# Side-chain swaps in a minibinder against a Suessiales pseudouridine synthase domain

The starting design was a 79-residue minibinder that laid two helices against its target, a pseudouridine synthase RsuA/RluA-like domain-containing protein from Suessiales. All structures and binding effects described here came from computation, with nothing measured.

Target sequence: MASGSSRGLKRELDSGEQEEAQGDPDESESIVAFALYKPRPMITDMTKGGMGEIARRMCPTRPPKPVGQLDRCTTGLMIFTTNGRLTCHLNSHVSKTYRAWYDGWTSSNGRSSGELTDEQCQQLREGICLSRGDGWANFETVQRRESEELPSVQLPTGEEIRKFRFCADVRIRSGKFHVVKRLFMSVGKSVIRLQRLEVAGLSLEKCGLERPGDFVQLSDEQIALLWQDCISK

Starting binder: MSEELRRLFREADEELDEVERAVFESEGTEEEERPAARYAQDYYRLQRKARNGEELDEAERALLREVLAEFRAIREELQ

Predicted complex (target, then binder):
């Protein structure tokens, strides 16, 4: 003889005359989100450059919109949704992880432009006051990754230049104009390739996205990861 | 800090903003190494020193003027 009860509203099952707590539509169905492994070059624009056509393939009847922007030549994780609450959340101080490549070299004469030093990594963590009045910005983490040696170059003078492609993963909460590249410039490094690996707790890997241009619809579990950004501020 | 020095920092900051726009909007060359990063490093080192209340000596003031001139040259080249 169970008579239901629940917290506040009767929506349980009193099996004779129970109320109808179960009949309303599930609002979670309005939270539809997709992840794209954004290719390059592609501008973040629904009317030209190809992104709108991808969004229509995601959902032809109600194409979702990209959240935020990535530069034309930046690749990686981009979230699409029709849900305003998720959009607002992701545009706030949600952290993002980027992989950045920057080139270096050593000369047979001893001159060089090298990998980030421990001191430079610390400077990036301390941060800078950005130009344009954009305020303070810093990387919460900086992790150097495996570097690659590139084909060397011999100058007309006979000087040999050994070339390297260095790489670092960085995490940041700011979405200011080109903030990742601006931070690298502040320590003398020019980013030549940039990829967004994560937004909040969700990564390209956790989406199963392997190739630029691929997209998937996110499961409820994957969407939940977009809300998991409660690490330190 | 002197009025001249404040003016130099303000001008360099404005030129750096323009250089950043020009450099990042010309992303058509992914392997181009730009001198902008070298001068930006100098700019931020001097800015940090000034923000800490330290004085800039004659060589550092000369460097800031050089940085400003180089930002202008970079912007002009990229237009």

On the binder's first helix, Phe24 nestled against target His178, Lys181, Arg182 and Met185, while Asp17 and Glu20 formed salt bridges with target Arg132 and Arg182, respectively. On the second helix, Ala37, Ala40, Gln41 and Tyr44 covered the target stretch from Met185 to Gly188. Each new design was built from, and compared with, the best so far, which I call the working design.

## Phe24 to Thr, Ala40 to Ile, Arg51 to Asn

Predicted affinity following these swaps turned out far lower. Thr24 hydrogen-bonded to target His178 but no longer reached Arg182 or Met185 as the ring had. Ile40 stayed on target Met185, Asn51 gave up target Cys129, and the binder shifted. Losing the ring's broad coverage was a plausible cause, though not an isolated one.

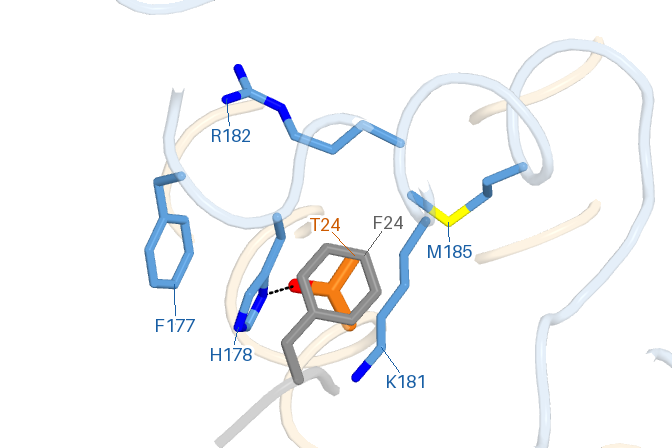
Phe24 to Thr beside target His178, Lys181, Arg182 and Met185, with the old side chain gray, the new one orange and target residues blue. Each close-up shows one of several predicted models, with close polar atoms joined by dashes; the text goes by what most predictions agree on, which may be fewer bonds.

## Asp13 to Lys, Asp17 to Ser, Glu30 to Lys

The modelled effect on binding was about neutral. On the first helix, Lys13 still touched target Ser131, and Ser17 replaced the salt bridge to target Arg132 with a hydrogen bond. On the second, Lys30 lost the bridge to target Arg40. Neither bridge seemed essential, although a new one from binder Glu27 to target Arg72 may have compensated.

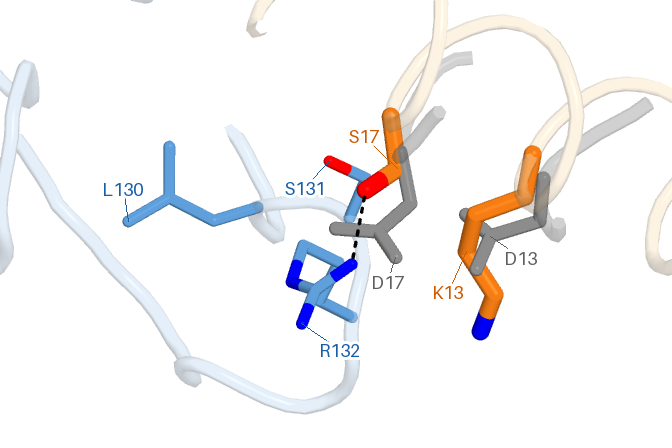
Asp17 to Ser and Asp13 to Lys near target Ser131 and Arg132.

## Glu20 to Pro, Arg21 to Gln, Gln47 to Arg

The binder bearing these swaps was predicted to stick far worse than the working design. It had no reliable placement, so new contacts could not be read. Proline lacks a backbone NH and probably disturbed the first helix, where Glu20 had held target Ser131 and Arg182.

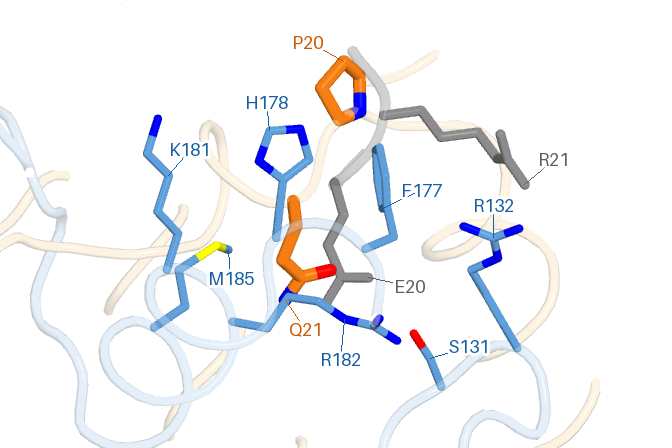
Glu20 to Pro and Arg21 to Gln, laid onto the earlier design's pose near target Ser131, Arg132, Phe177 and Arg182.

## Leu16 to Ile, Ala36 to Ile

With the two isoleucines, binding held roughly steady in the model. Ile16, like the leucine, only grazed target Ser131. Ile36, on the second helix, made fuller contact with target Met185, but binder Glu20 lost its hydrogen bond to target Ser131, perhaps cancelling any benefit.

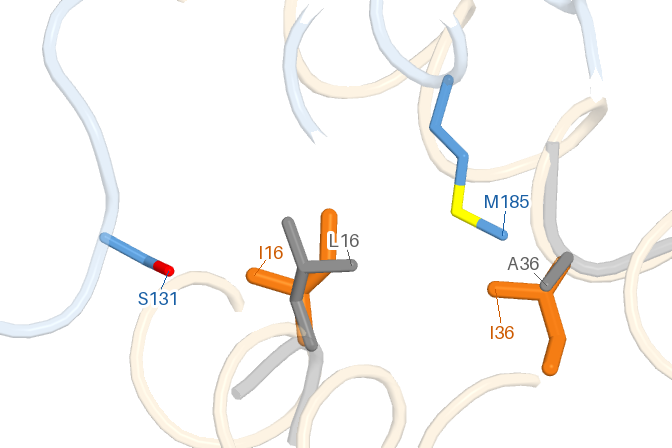
Ala36 to Ile and Leu16 to Ile beside target Met185 and Ser131.

## Leu16 to Phe, Ala37 to Val

In this variant, the binder's predicted hold was much weaker. Phe16 reached target Met185, and Val37 kept alanine's contacts with target Met185 and Gly188. The contacts did not explain the drop, though either larger side chain might have crowded the fit.

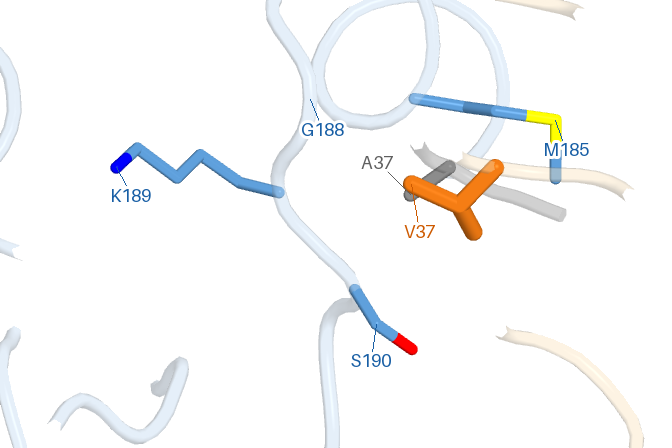
Ala37 to Val beside target Met185 and Gly188.

## Glu31 to Phe, Ala37 to Lys

Computed affinity following this pair came out much lower. Position 31, early in the second helix, made no lasting contact with either residue. Lys37 traded target Met185 for Ser190 while staying on Gly188. Together with the valine result, this suggested little room where the helix passed that target glycine.

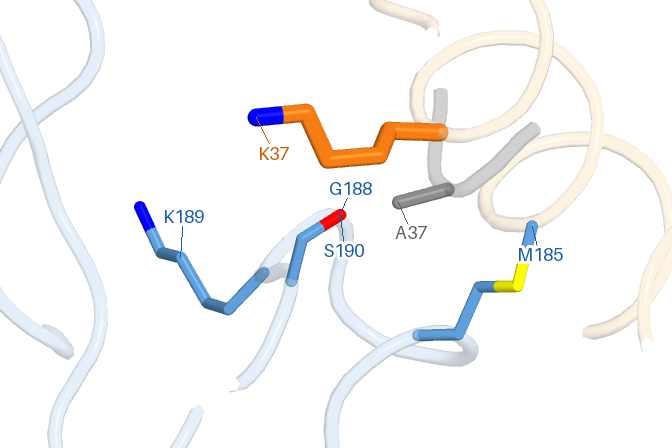
Ala37 to Lys near target Met185, Gly188 and Ser190.

## Asp17 to Gly, Glu33 to Tyr, Gln41 to Glu

The predicted effect on binding was positive, and this became the working design. Gly17 gave up the salt bridge to target Arg132. Tyr33 lay against target Ser190, where the glutamate had made no steady contact, and Glu41 kept target Val187 and Gly188 but left Ser186. The ring may have extended the second helix's footprint, but no swap could be credited alone.

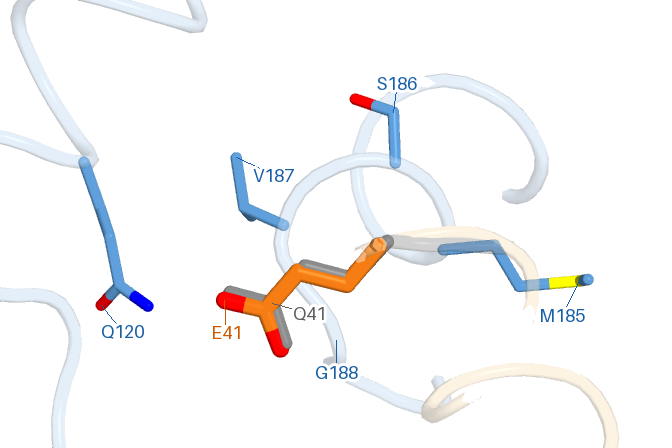
Gln41 to Glu near target Gln120, Ser186, Val187 and Gly188.

## Gly17 to Leu, Glu41 to Pro

The binder carrying Leu17 and Pro41 was expected to stick far worse than the working design. Leu17 only brushed target Ser131, and binder Glu20 lost the salt bridge it had by then formed with target Arg132. Pro41 still touched target Val187 and Gly188, but a mid-helix proline likely strained the backbone.

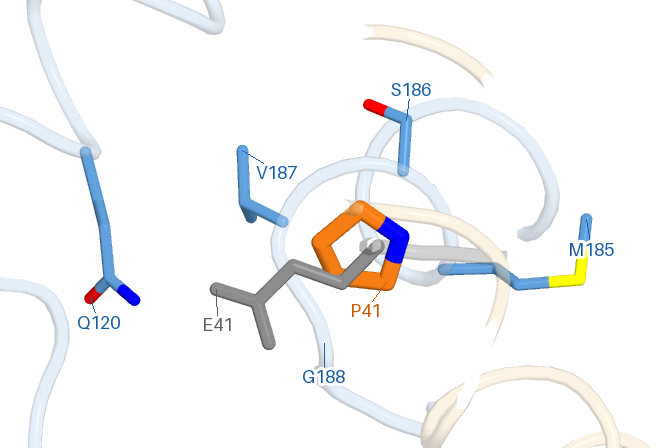
Glu41 to Pro beside target Val187 and Gly188.

## Ala37 to Ser, Glu41 to Tyr

With these swaps, modelled binding stayed about level. Ser37 remained against target Gly188 and added a hydrogen bond to Ser190, consistent with a small residue fitting there. Tyr41 covered target Val187 and Gly188 as the glutamate had, so its charge appeared dispensable.

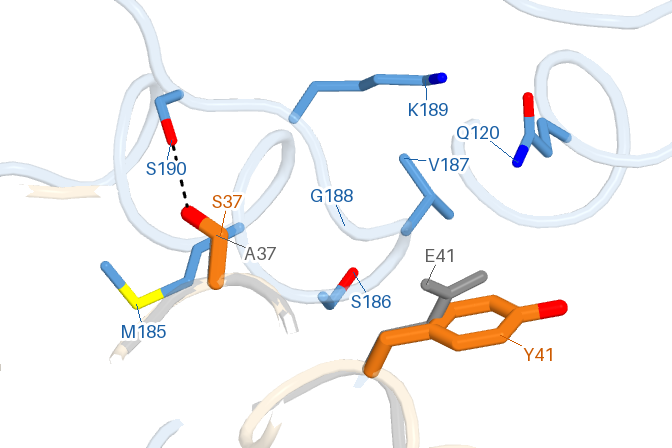
Glu41 to Tyr and Ala37 to Ser near target Val187, Gly188 and Ser190.

## Ala36 to Val, Gln47 to Asp

In this design, the computed hold on the target was weaker. Val36 pressed on target Met185, much as the tolerated isoleucine had. Further along the second helix, Asp47 lost a faint contact with target Cys129. Aspartate's poor helix propensity may have mattered, as may the loss of binder Glu20's bridge to target Arg132.

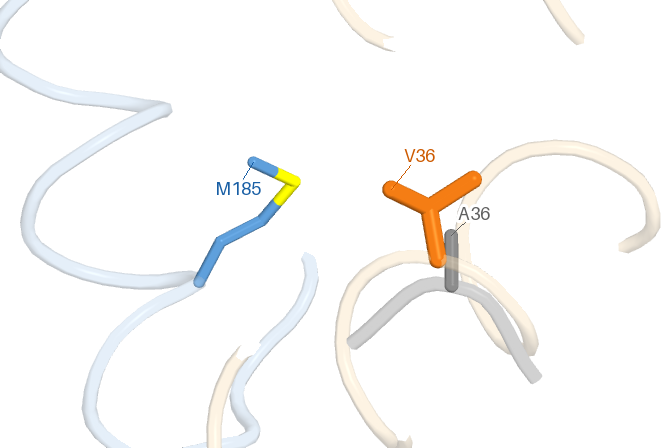
Ala36 to Val beside target Met185.

## Arg21 to Glu, Glu27 to Lys

Predicted affinity following these charge reversals was essentially unchanged. Glu21 turned a like-charge approach to target Arg132 into a salt bridge, but binder Glu20 lost its own bridge to that arginine. In the binder's loop, Lys27 let go of target Arg72 and Cys73. The gains and losses may have balanced.

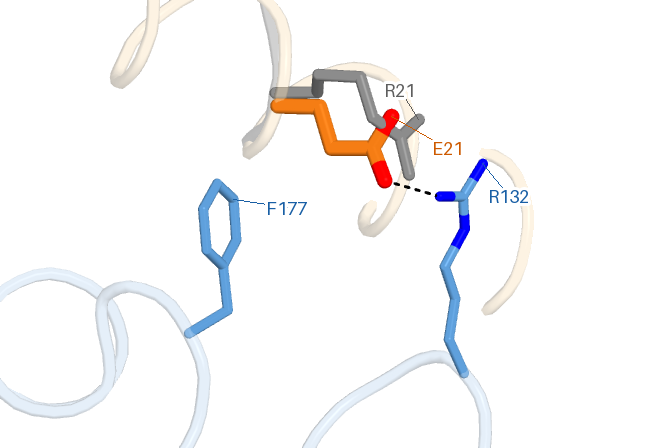
Arg21 to Glu near target Arg132 and Phe177.

## Leu16 to Tyr, Glu27 to Ile

The computed effect on binding was strongly negative. Tyr16 lay on target Met185 instead of Ser131, and Ile27 touched target Arg72 without a salt bridge. Losing that bridge had been tolerable with Lys27, so I suspected the ring at 16, which echoed the phenylalanine result.

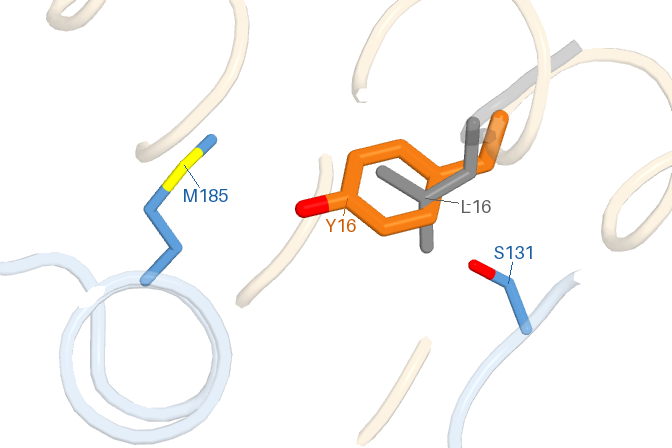
Leu16 to Tyr near target Ser131 and Met185.

## Phe24 to Tyr, Glu41 to Met, Arg48 to Ile

This binder was predicted to stick worse than the working design. Tyr24 kept phenylalanine's partners and added a hydrogen bond to the backbone of target Arg182. Met41 stayed on target Val187 and Gly188, while Ile48, like the arginine, only skimmed target Gln123 and Ile128. These contacts offered no clear explanation.

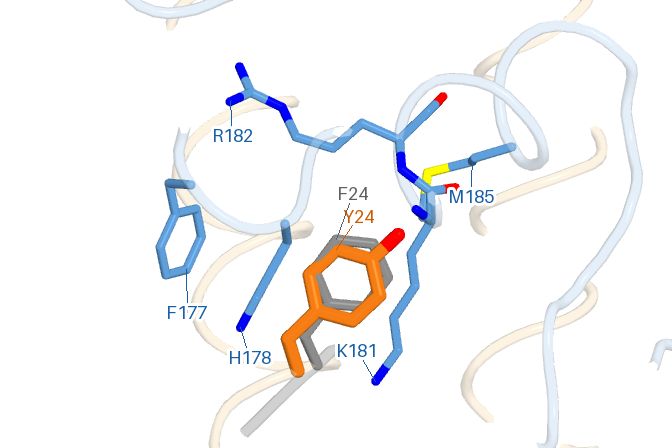
Phe24 to Tyr among target His178, Lys181, Arg182 and Met185.

## Gly17 to Gln, Glu20 to Tyr

With Gln17 and Tyr20, binding dropped sharply in the model. Gln17 made only glancing contacts. Tyr20 lay on target Arg182 and Met185, giving up the hydrogen bond to Ser131 and both salt bridges. Binder Phe24 also lost target Arg182, hinting that the new ring crowded it.

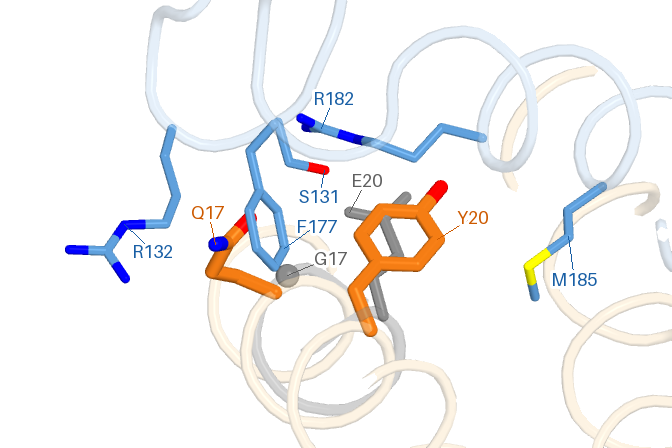
Glu20 to Tyr and Gly17 to Gln near target Ser131, Arg132, Arg182 and Met185.

## Asp13 to Leu, Phe24 to Tyr, Ala36 to Tyr

In this variant, the predicted hold was far weaker. Leu13 could not keep aspartate's hydrogen bond to the backbone of target Arg132. Tyr24 gained target Phe177 but lost Arg182 and Met185, while Tyr36 settled on that methionine. The two rings may have competed for space.

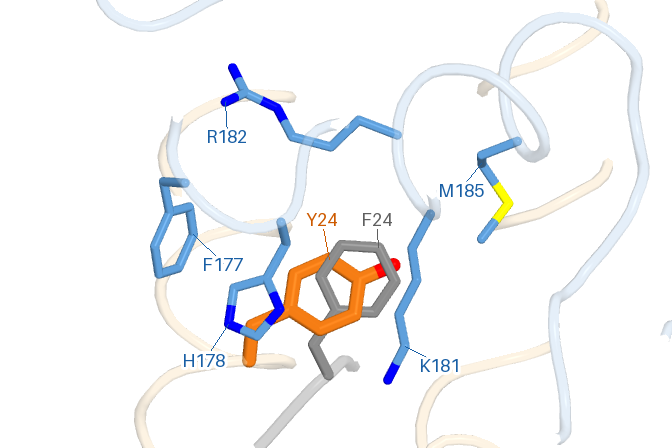
Phe24 to Tyr near target Phe177, His178, Lys181 and Met185.

## Ala36 to Gly, Glu41 to Tyr

Modelled affinity following these swaps was much lower. Gly36 still grazed target Met185 and Tyr41 still covered target Val187 and Gly188, so the contacts explained little. Since Tyr41 had been tolerated alongside Ser37, the likelier cause was glycine loosening this part of the second helix.

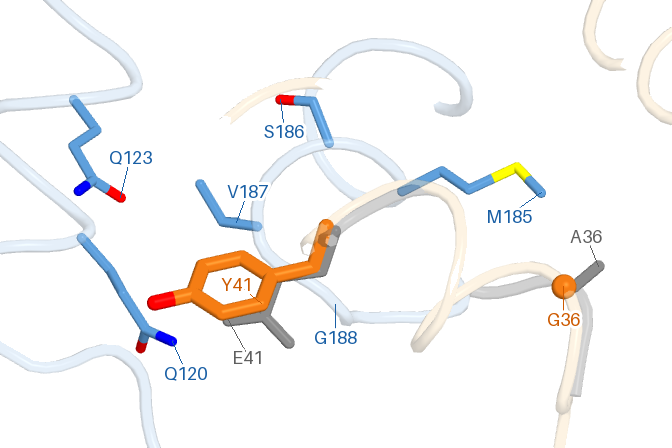
Glu41 to Tyr and Ala36 to Gly near target Met185, Val187 and Gly188.

## Glu20 to Gln, Pro35 to Ile

The predicted effect on binding was favorable, and both swaps joined the working design. Gln20 kept the hydrogen bond to target Ser131 and traded its salt bridges for contact with target Met185. Binder Glu25 gained a hydrogen bond to target His178. Position 35 had no steady target contact before or after, but removing proline may have firmed up the second helix. The two contributions could not be separated.

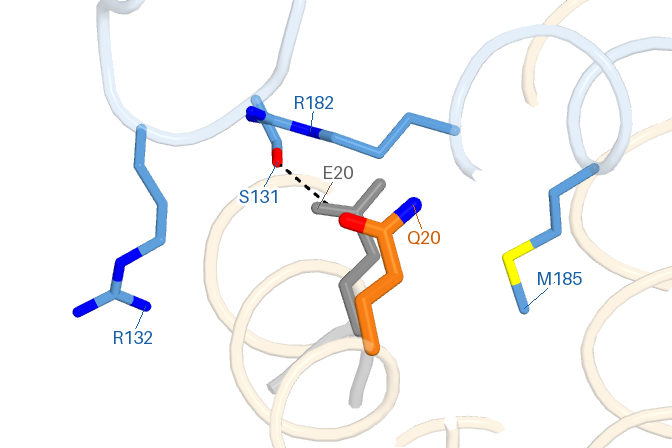
Glu20 to Gln among target Ser131, Arg132, Arg182 and Met185.

## Arg34 to Tyr, Ala40 to Met

The binder bearing Tyr34 and Met40 was expected to stick much worse than the working design. Tyr34 reached target Trp105, whereas the arginine had brushed Ser190. Met40 stayed on target Met185, but binder Gln20 lost that contact and binder Glu25 lost target His178. As with isoleucine, extra bulk at 40 may have displaced the first helix.

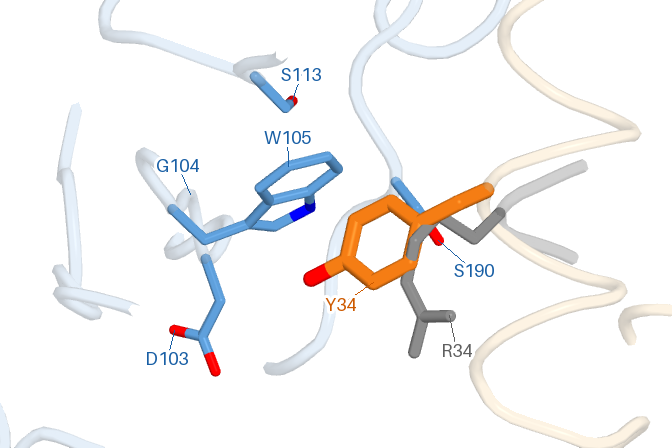
Arg34 to Tyr near target Trp105 and Ser190.

## The final design

The best design overall carried Asp17 to Gly, Glu20 to Gln, Glu33 to Tyr, Pro35 to Ile and Gln41 to Glu. It was predicted to bind far better than the start, with a confidently modelled interface.

Final binder: MSEELRRLFREADEELGEVQRAVFESEGTEEEYRIAARYAEDYYRLQRKARNGEELDEAERALLREVLAEFRAIREELQ

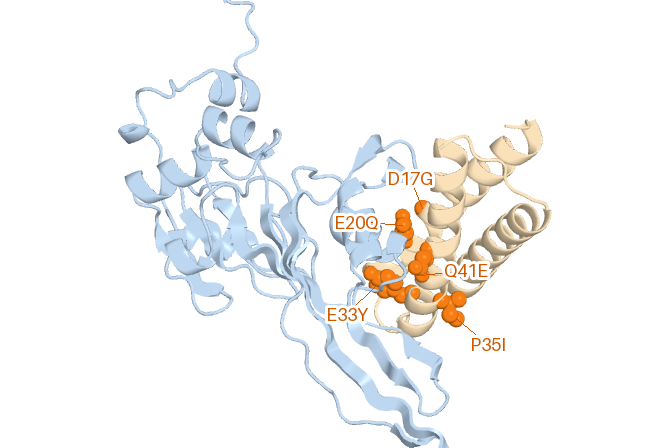
The whole final complex, with the target pale blue, the binder pale orange and side chains that differ from the start as orange spheres.

## What this target wanted from a binder

The predictions favored surrounding target Met185 with binder Leu16, Gln20, Phe24, Tyr33 and Ala40. Phenylalanine was preferred at 24, spanning target His178 to Met185, and position 20 suited a polar side chain able to hydrogen-bond to target Ser131. Position 16 suited an aliphatic residue, while 17, 37 and 40 did best kept small. Along the second helix, Tyr33 reached target Ser190 and the Val191 backbone, Glu41 hydrogen-bonded to target Gln120, and the unchanged Tyr44 covered target Ile128 and Ser186. Individual salt bridges appeared negotiable.

The predictions disfavored rings at 16 or 20, threonine or tyrosine at 24, bulk at 17, 37 or 40, glycine or tyrosine at 36, and proline within the contacting helices. Every swap came with others, so these preferences remained inferences.